# Mutating a minibinder against the PTS system glucose-specific EIIA component

The target is the PTS system glucose-specific EIIA component from Alteromonadaceae.

Target sequence: MFNSKITAMPPSGTKPVMQLIAPATGDITHLNELTHPLCQQGLLGDGVAITMTKGDVFTPVDCKIESINIAKAQVRLVSMKGLKMLLQIGEPGAVIMGERLLMHVKAGQRCTANTLIAQCDPLWIKLNGHAPVCILTLLNTAKLTALQVMPGRAVRAGDEEFMMLHA

Starting binder sequence: GKSFDELSPEEQEEVERLEEKYLNQIDYYQDKLVEVADEDAEMDALGGGSPAAKKGKAKYKKEFEFYKKKYKKANKKFNALPN

Co-folded model of the target and the binder:
């Protein structure tokens, strides 16, 4: 297992520096519960998934859309403080050529938190044998000490008690 | 370490150039890792346990570890940049 900073209880003496709201509705799922080796080995970045019960996916913070790759069902985001994030629907390879994926944002777009990014079909993903997850990972976490989040907890898109970043 | 805002304009341009370089490498190595993982899954579907499948699994393991090392190196360099 990679050296993840995910924790429910941040170490004493750390301070909260950024709150991320839930980008999707469903159950918070630890990346090590997924089957794809990139998820299990932290090769997409450090973070969590949400096993979706609804297919609407939103920005987790005030951000700019850096890039969109429809074939991968993947969006790269950057926060106003330079935090680089990767948001992906399904494990790698699960959403073939963007099937049943509707994008609502464009590369270069500036968004407030809770802006609709995409709509997908979690039931269709599951019927095709793939985990119906929204993966949210951070790419530049060296200056952070903890990603405070509670795997197993149910959340609704926009829930402010999703993830707190500590430094 | 210095924050990005504490750098000269020339230093900021170099950090931004390196940032783009390392993010492109990260993207590339993630793509290669997905490709290798997909090849392994196809080998399993064709008949896991056969001699061809065992040879494919060895190839998969070597290629995956190669690109994993490359990914980790690029990611470490990216994370060492001022922000």
């Amino acid at each position: 297992m990679f050296n993840s900073k995910i924790t429910a209880m941040p170490p004493s003496g750390t301070k909260p520096v950024m709150q991320l709201i839930a980008p999707a509705t469903g159950d918070i799922t630890h990346l090590n519960e997924l089957t794809h080796p990139l998820c299990q080995q932290g090769l997409l970045g450090d973070g969590v998934a949400i096993t979706m019960t609804k297919g609407d996916v939103f920005t987790p913070v005030d951000c700019k859309i850096e890039s969109i790759n429809i074939a991968k069902a993947q969006v790269r985001l950057v926060s106003m403080k330079g935090l680089k994030m990767l948001l992906q629907i399904g494990e790698p390879g699960a959403v073939i050529m963007g099937e049943r994926l509707l994008m609502h944002v464009k590369a270069g777009q500036r968004c407030t938190a809770n802006t609709l990014i995409a709509q997908c079909d979690p039931l269709w993903i599951k019927l095709n044998g793939h985990a119906p997850v929204c993966i949210l990972t951070l790419l530049n976490t060296a200056k952070l000490t903890a990603l405070q989040v509670m795997p197993g907890r149910a959340v609704r898109a926009g829930d402010e008690e999703f993830m707190m970043l500590h430094a | 370490g210095k924050s990005f805002d504490e750098l000269s304009p020339e230093e900021q341009e170099e950090v931004e150039r390196l940032e783009e370089k390392y993010l492109n490498q990260i993207d590339y190595y993630q793509d290669k890792l997905v490709e290798v993982a997909d090849e392994d899954a196809e080998m399993d579907a064709l008949g896991g346990g056969s001699p061809a499948a065992k040879k494919g699994k060895a190839k998969y393991k070597k290629e995956f570890e190669f690109y994993k090392k490359k990914y980790k190196k690029a990611n470490k360099k990216f994370n060492a940049l001022p922000n």

All structures and binding outcomes here come from computation rather than measurement.

## Design 1: D31E

D31, on the binder's first helix, forms a salt bridge with target K72. What happens when the acid grows by one carbon?

Prediction: The modelled interaction is about as strong as before. E31 only grazes K72, so this salt bridge seems dispensable. The starting binder remains the working design.

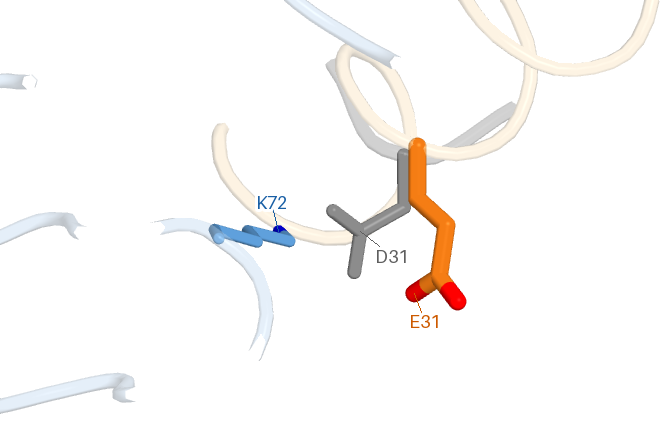
D31E beside target K72, with the old side chain gray, the new one orange and target residues blue. These views use one predicted model apiece and draw its polar contacts as dashes; a bond that most other predictions lack is treated as absent in the text.

## Design 2: D31W

Now the same aspartate, the partner of target K72, becomes tryptophan. How does a large, neutral ring compare?

Prediction: This design underperforms in silico and is set aside. W31 rests against K72. Since glutamate is tolerated without the bridge, the cost probably lies in added bulk or lost negative charge.

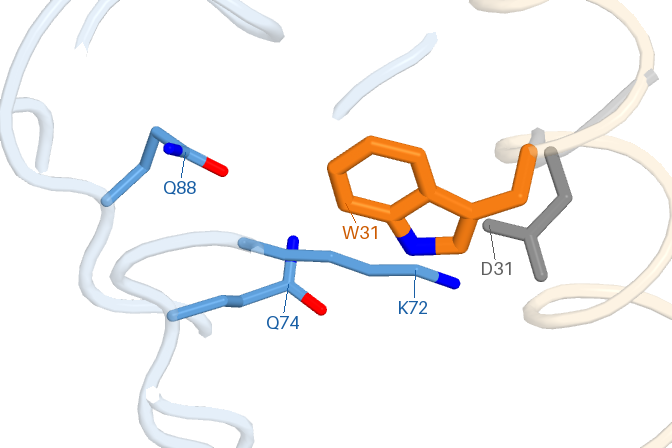
D31W with target K72, Q74 and Q88.

## Design 3: N79A

N79, on the binder's second helix, hydrogen-bonds to the backbone of target L139, T141 and A142 and lies against N140 and A142. What does trimming it to alanine do?

Prediction: The effect is negative. A79 merely brushes target K84 and N140, and the binder shifts, breaking salt bridges from its E19 to target K84 and its D27 to target R76. The asparagine amide likely anchors this end of the interface, and it stays.

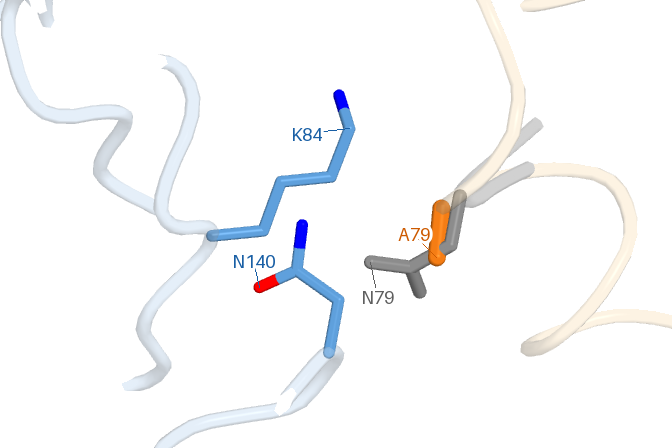
N79A with target K84 and N140, the old binder laid onto the new pose.

## Design 4: E39N and N83V

E39, on the binder's first helix, has no lasting target contact, while N83, at its tail, leans on target K143. What follows from removing the first one's charge and making the second hydrophobic?

Prediction: The pair outperforms the start in silico and becomes the working design. N39 still makes no lasting contact, and V83 lies against target G82. These contacts do little to explain the gain, and neither mutation can be credited alone.

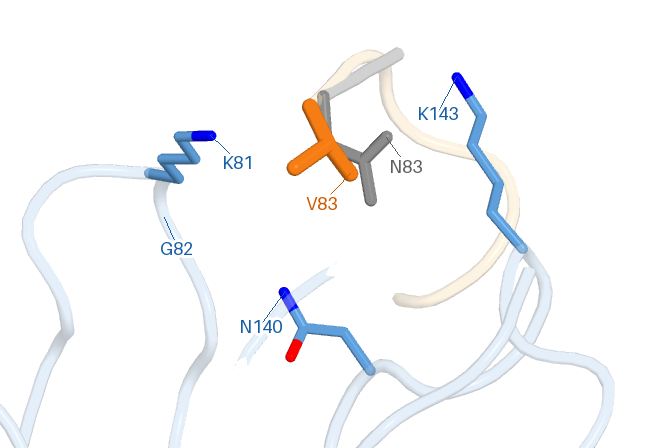
N83V with target K81, G82, N140 and K143.

## Design 5: Q30D and V34T

On the binder's first helix, Q30 hydrogen-bonds to the backbone of target L43, and V34 touches target P92. How do a short acid and a hydroxyl-bearing side chain fare here?

Prediction: The modelled interaction gets weaker, so both are dropped. D30 forms a salt bridge with target K72 and T34 hydrogen-bonds to target H36, but the binder shifts, losing its bridges to K84 and R76 and the contact between its L33 and target L43. The new pairings apparently cannot repay those losses.

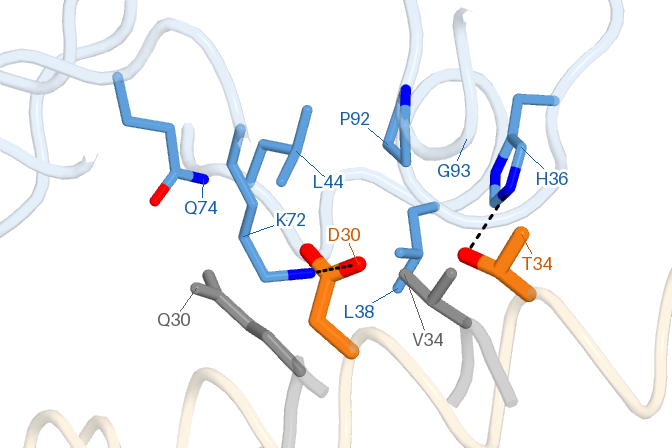
Q30D and V34T with target H36, L38, L44, K72, Q74, P92 and G93.

## Design 6: D27E and N75H

Binder D27, on the first helix, pairs with target R76, while N75, on the second, scarcely reaches target L139. Do larger side chains make a difference?

Prediction: The effect is about neutral, and the working design stands. E27 bridges to both target K72 and R76, and H75 hydrogen-bonds to the L139 backbone. Exposed polar contacts compete with water, which may be why they add so little.

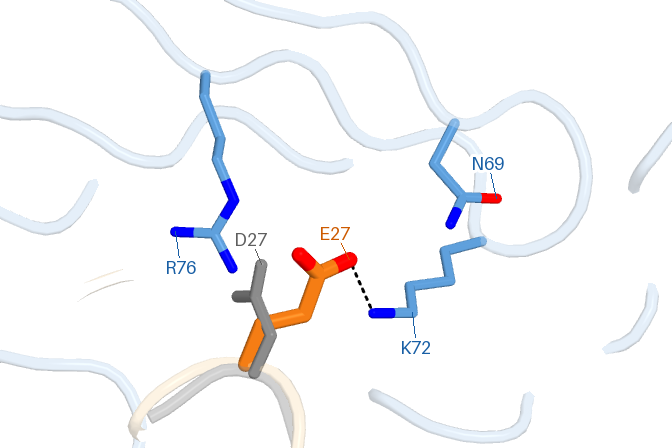
D27E with target N69, K72 and R76.

## Design 7: Y71F and F78D

On the binder's second helix, Y71 sits against target L43, and F78 against target K84, L139 and N140. What if the first loses its hydroxyl and the second becomes an acid?

Prediction: This design is predicted to bind far worse and is discarded. It has no reliable placement on the target, so new contacts cannot be read. A charge beside L139 could be costly, as could the missing hydroxyl, but the two cannot be separated.

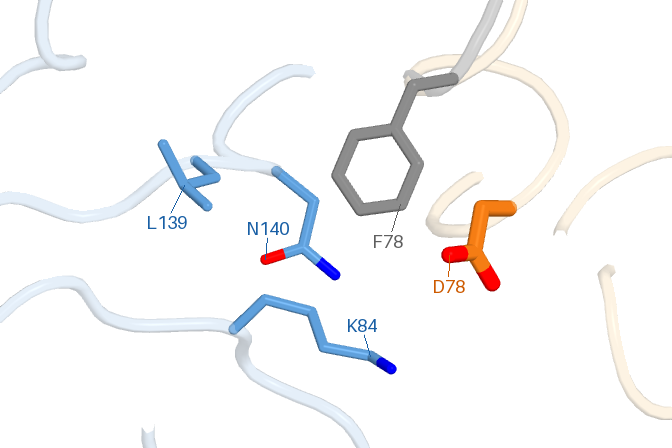
F78D with target K84, L139 and N140, the variant laid onto the earlier design's pose.

## Design 8: Y71K and V83N

Binder Y71, which covers target L43, becomes lysine, and V83, next to target G82, returns to asparagine. How does the interface respond?

Prediction: The modelled interaction gets much weaker, and neither mutation is kept. K71 hydrogen-bonds to the target's L43 backbone and N83 to K143, yet binder Q30 and L33 lose their hold on L43, and N79 its bond to target A142. Since the start also has N83, suspicion falls mainly on the lost ring.

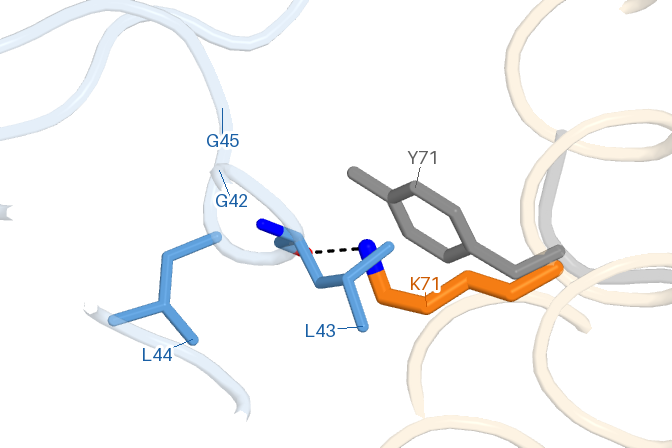
Y71K with target G42, L43, L44 and G45.

## Design 9: L33W and Y71T

L33, on the binder's first helix, nestles against target L38 and L43, and Y71 meets L43 from the second. Can one grow while the other shrinks?

Prediction: The effect is strongly negative, with no dependable binding arrangement, and the pair is dropped. Tryptophan may crowd the target's leucines, threonine may leave L43 uncovered, or both.

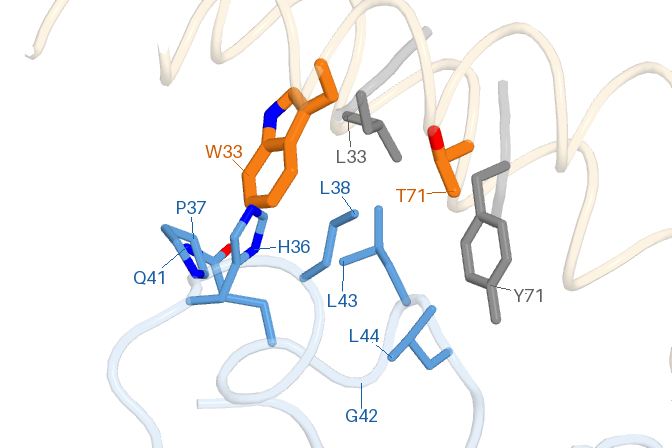
L33W and Y71T with target H36, P37, L38, Q41, G42, L43 and L44.

## Design 10: D27Y and L33F

Binder D27 forms a salt bridge with target R76, and L33 contacts target L38 and L43. What do aromatic rings at both positions bring?

Prediction: This design underperforms by a wide margin in silico and is not kept. Y27 lies across target R76, L86 and L139. F33 still meets both leucines, but binder F64 loses them, suggesting that the new ring displaces its neighbour. Losing the acid may also contribute.

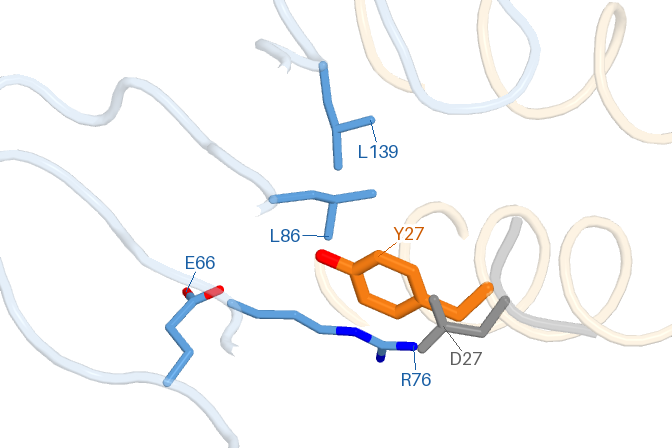
D27Y with target E66, R76, L86 and L139.

## Design 11: L33I and K68A

Binder L33 touches target L38 and L43, while K68, on the second helix, hydrogen-bonds to target Q41 and also touches L43. What comes of an isomer swap plus a truncation?

Prediction: Modelled binding is essentially unchanged, as is the working design. I33 keeps only L38, A68 hardly reaches L43, and binder F64 loses L38. The binder's Q30 and K72 move against L38 and L43 respectively, perhaps compensating. The bond to Q41 appears optional.

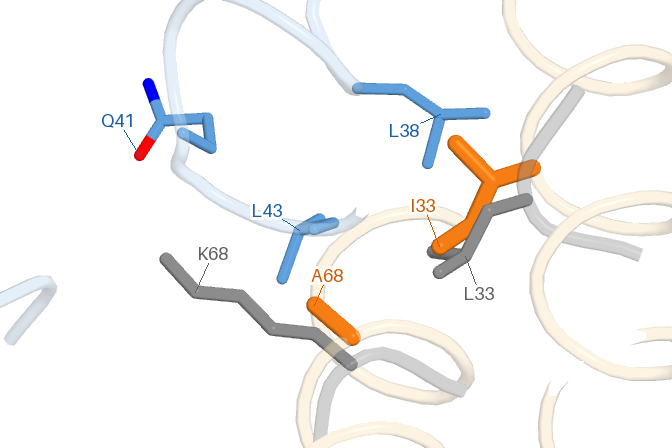
L33I and K68A with target L38, Q41 and L43.

## Design 12: L33E and Y71S

Binder L33 and Y71 both contact target L43, and L33 also meets L38. How does this surface receive an acid and a small alcohol?

Prediction: The variant is predicted to bind much worse, finds no convincing position and is set aside. Polar groups probably make poor partners for the leucines, though each mutation's share is unknown.

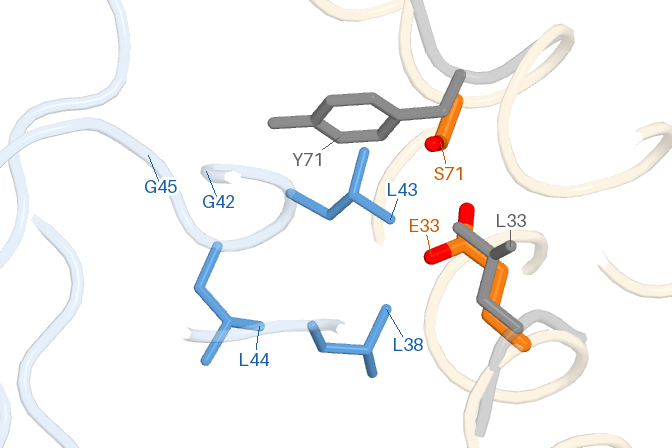
Y71S and L33E with target L38, G42, L43, L44 and G45.

## Design 13: F78L

Binder F78 rests against target K84, L139 and N140. What happens with a smaller side chain that is still hydrophobic?

Prediction: The modelled interaction gets stronger, and this becomes the working design. L78 keeps L139 and N140 but releases K84. Binder L23 now meets target R76, while D27 loses its bridge to that arginine. Leucine may let the helices settle more comfortably while preserving a nonpolar contact that aspartate could not offer.

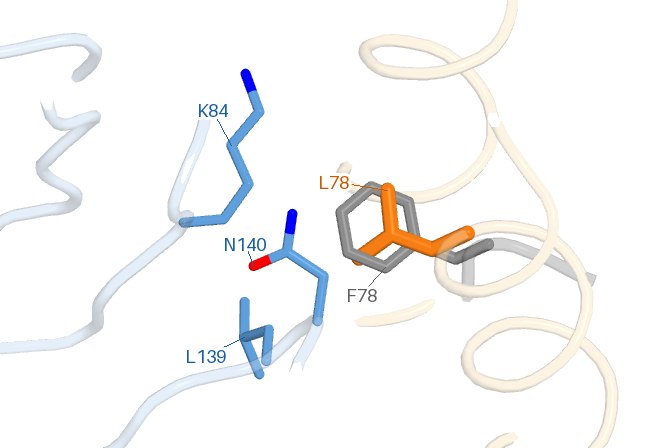
F78L with target K84, L139 and N140.

## Design 14: F64L and Y71R

On the binder's second helix, F64 contacts target P37, L38, Q41 and L43. Y71 covers L43 and, in the working design, hydrogen-bonds to the backbone of target G45. Can leucine and arginine stand in for them?

Prediction: A large negative effect leaves no trustworthy model of the complex, and both mutations are dropped. Removing two rings likely strips much of the cover from L43, although neither is tested alone.

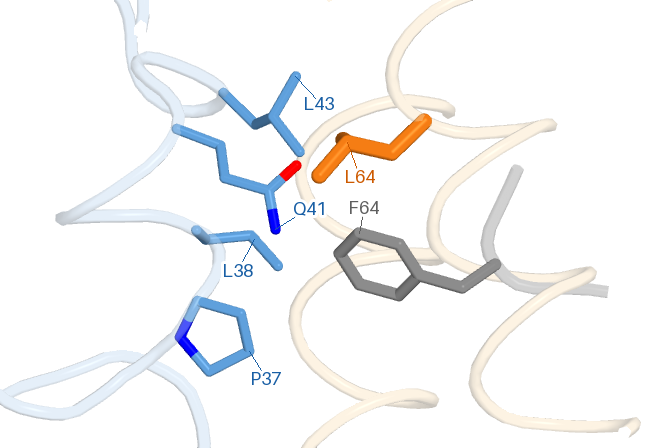
F64L with target P37, L38, Q41 and L43, the variant laid onto the earlier design's pose.

## Design 15: N79H

Binder N79 hydrogen-bonds to the backbone of target L139, T141 and A142. Histidine can also donate and accept hydrogen bonds, so how does it compare?

Prediction: It underperforms in silico, and asparagine stays. H79 bonds to L139 and T141 but not A142. Binder N75 loses a bond to L139 and E19 its bridge to target K84, although D27 regains target R76. Taken with the alanine result, this suggests the loop suits asparagine's particular size and geometry.

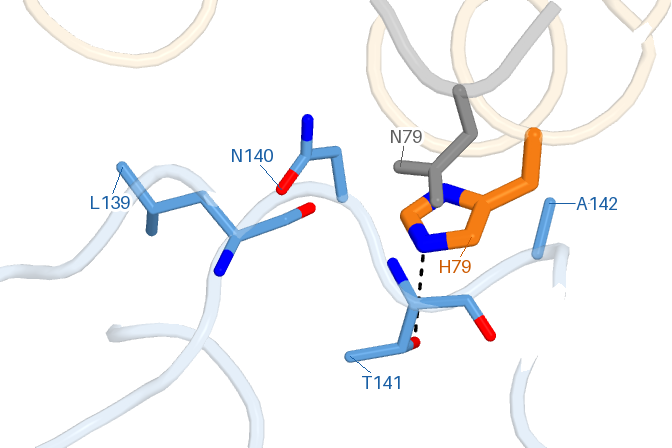
N79H with target L139, N140, T141 and A142.

## Design 16: Q30W

Binder Q30 hydrogen-bonds to the backbone of target L43. What is the result of trading that bond for a broad aromatic surface?

Prediction: The design is predicted to bind far worse and is not adopted. W30 touches target L38, L44, K72, Q88 and P92, but binder L33 loses L43 and F64 loses L38. As with the aspartate variant, giving up the glutamine's backbone bond seems to unsettle the nearby packing.

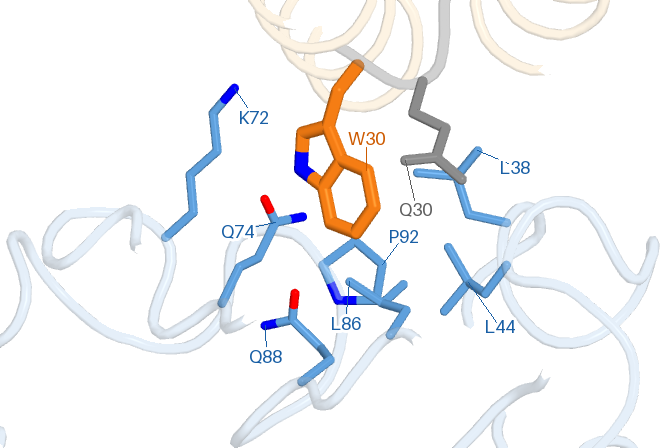
Q30W with target L38, L44, K72, Q74, L86, Q88 and P92.

## What this target wants from a binder

The best overall is design 13, carrying E39N, F78L and N83V. It is predicted to bind far better than the start, with a confidently modelled interface.

Final binder sequence: GKSFDELSPEEQEEVERLEEKYLNQIDYYQDKLVEVADNDAEMDALGGGSPAAKKGKAKYKKEFEFYKKKYKKANKKLNALPV

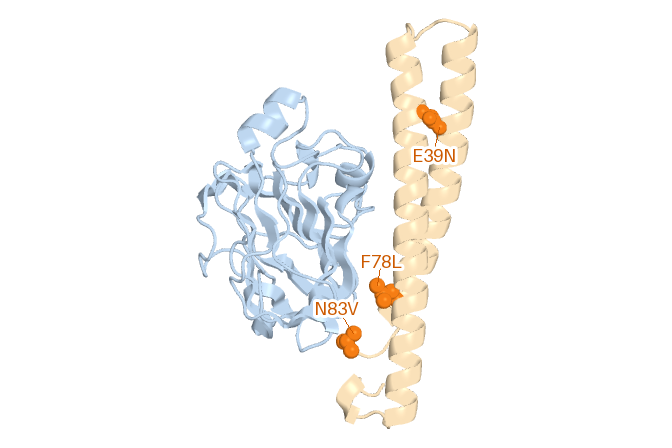
The whole final complex, target pale blue and binder pale orange, with side chains that differ from the start as orange spheres.

The predictions favor a close hydrophobic fit around target L38 and L43, supplied by binder L33, F64 and Y71. Position 33 appears to need a medium aliphatic side chain. Every design that replaces Y71 fares far worse in silico, though always with a second mutation present.

They also favor amides that reach the target's backbone: binder Q30 at L43, and binder N79 at L139, T141 and A142. Next door, position 78 does better with leucine than phenylalanine against target L139 and N140.

Binder acids E19, E20, D27 and D31 complement target K84, R76 and K72, though the bridges tested, from D27 and D31, seem adjustable. The predictions argue against bulky rings at binder positions 30 and 31, and probably 33, against polar replacements facing the target's leucines, and against adding contacts at the expense of the packing around L43.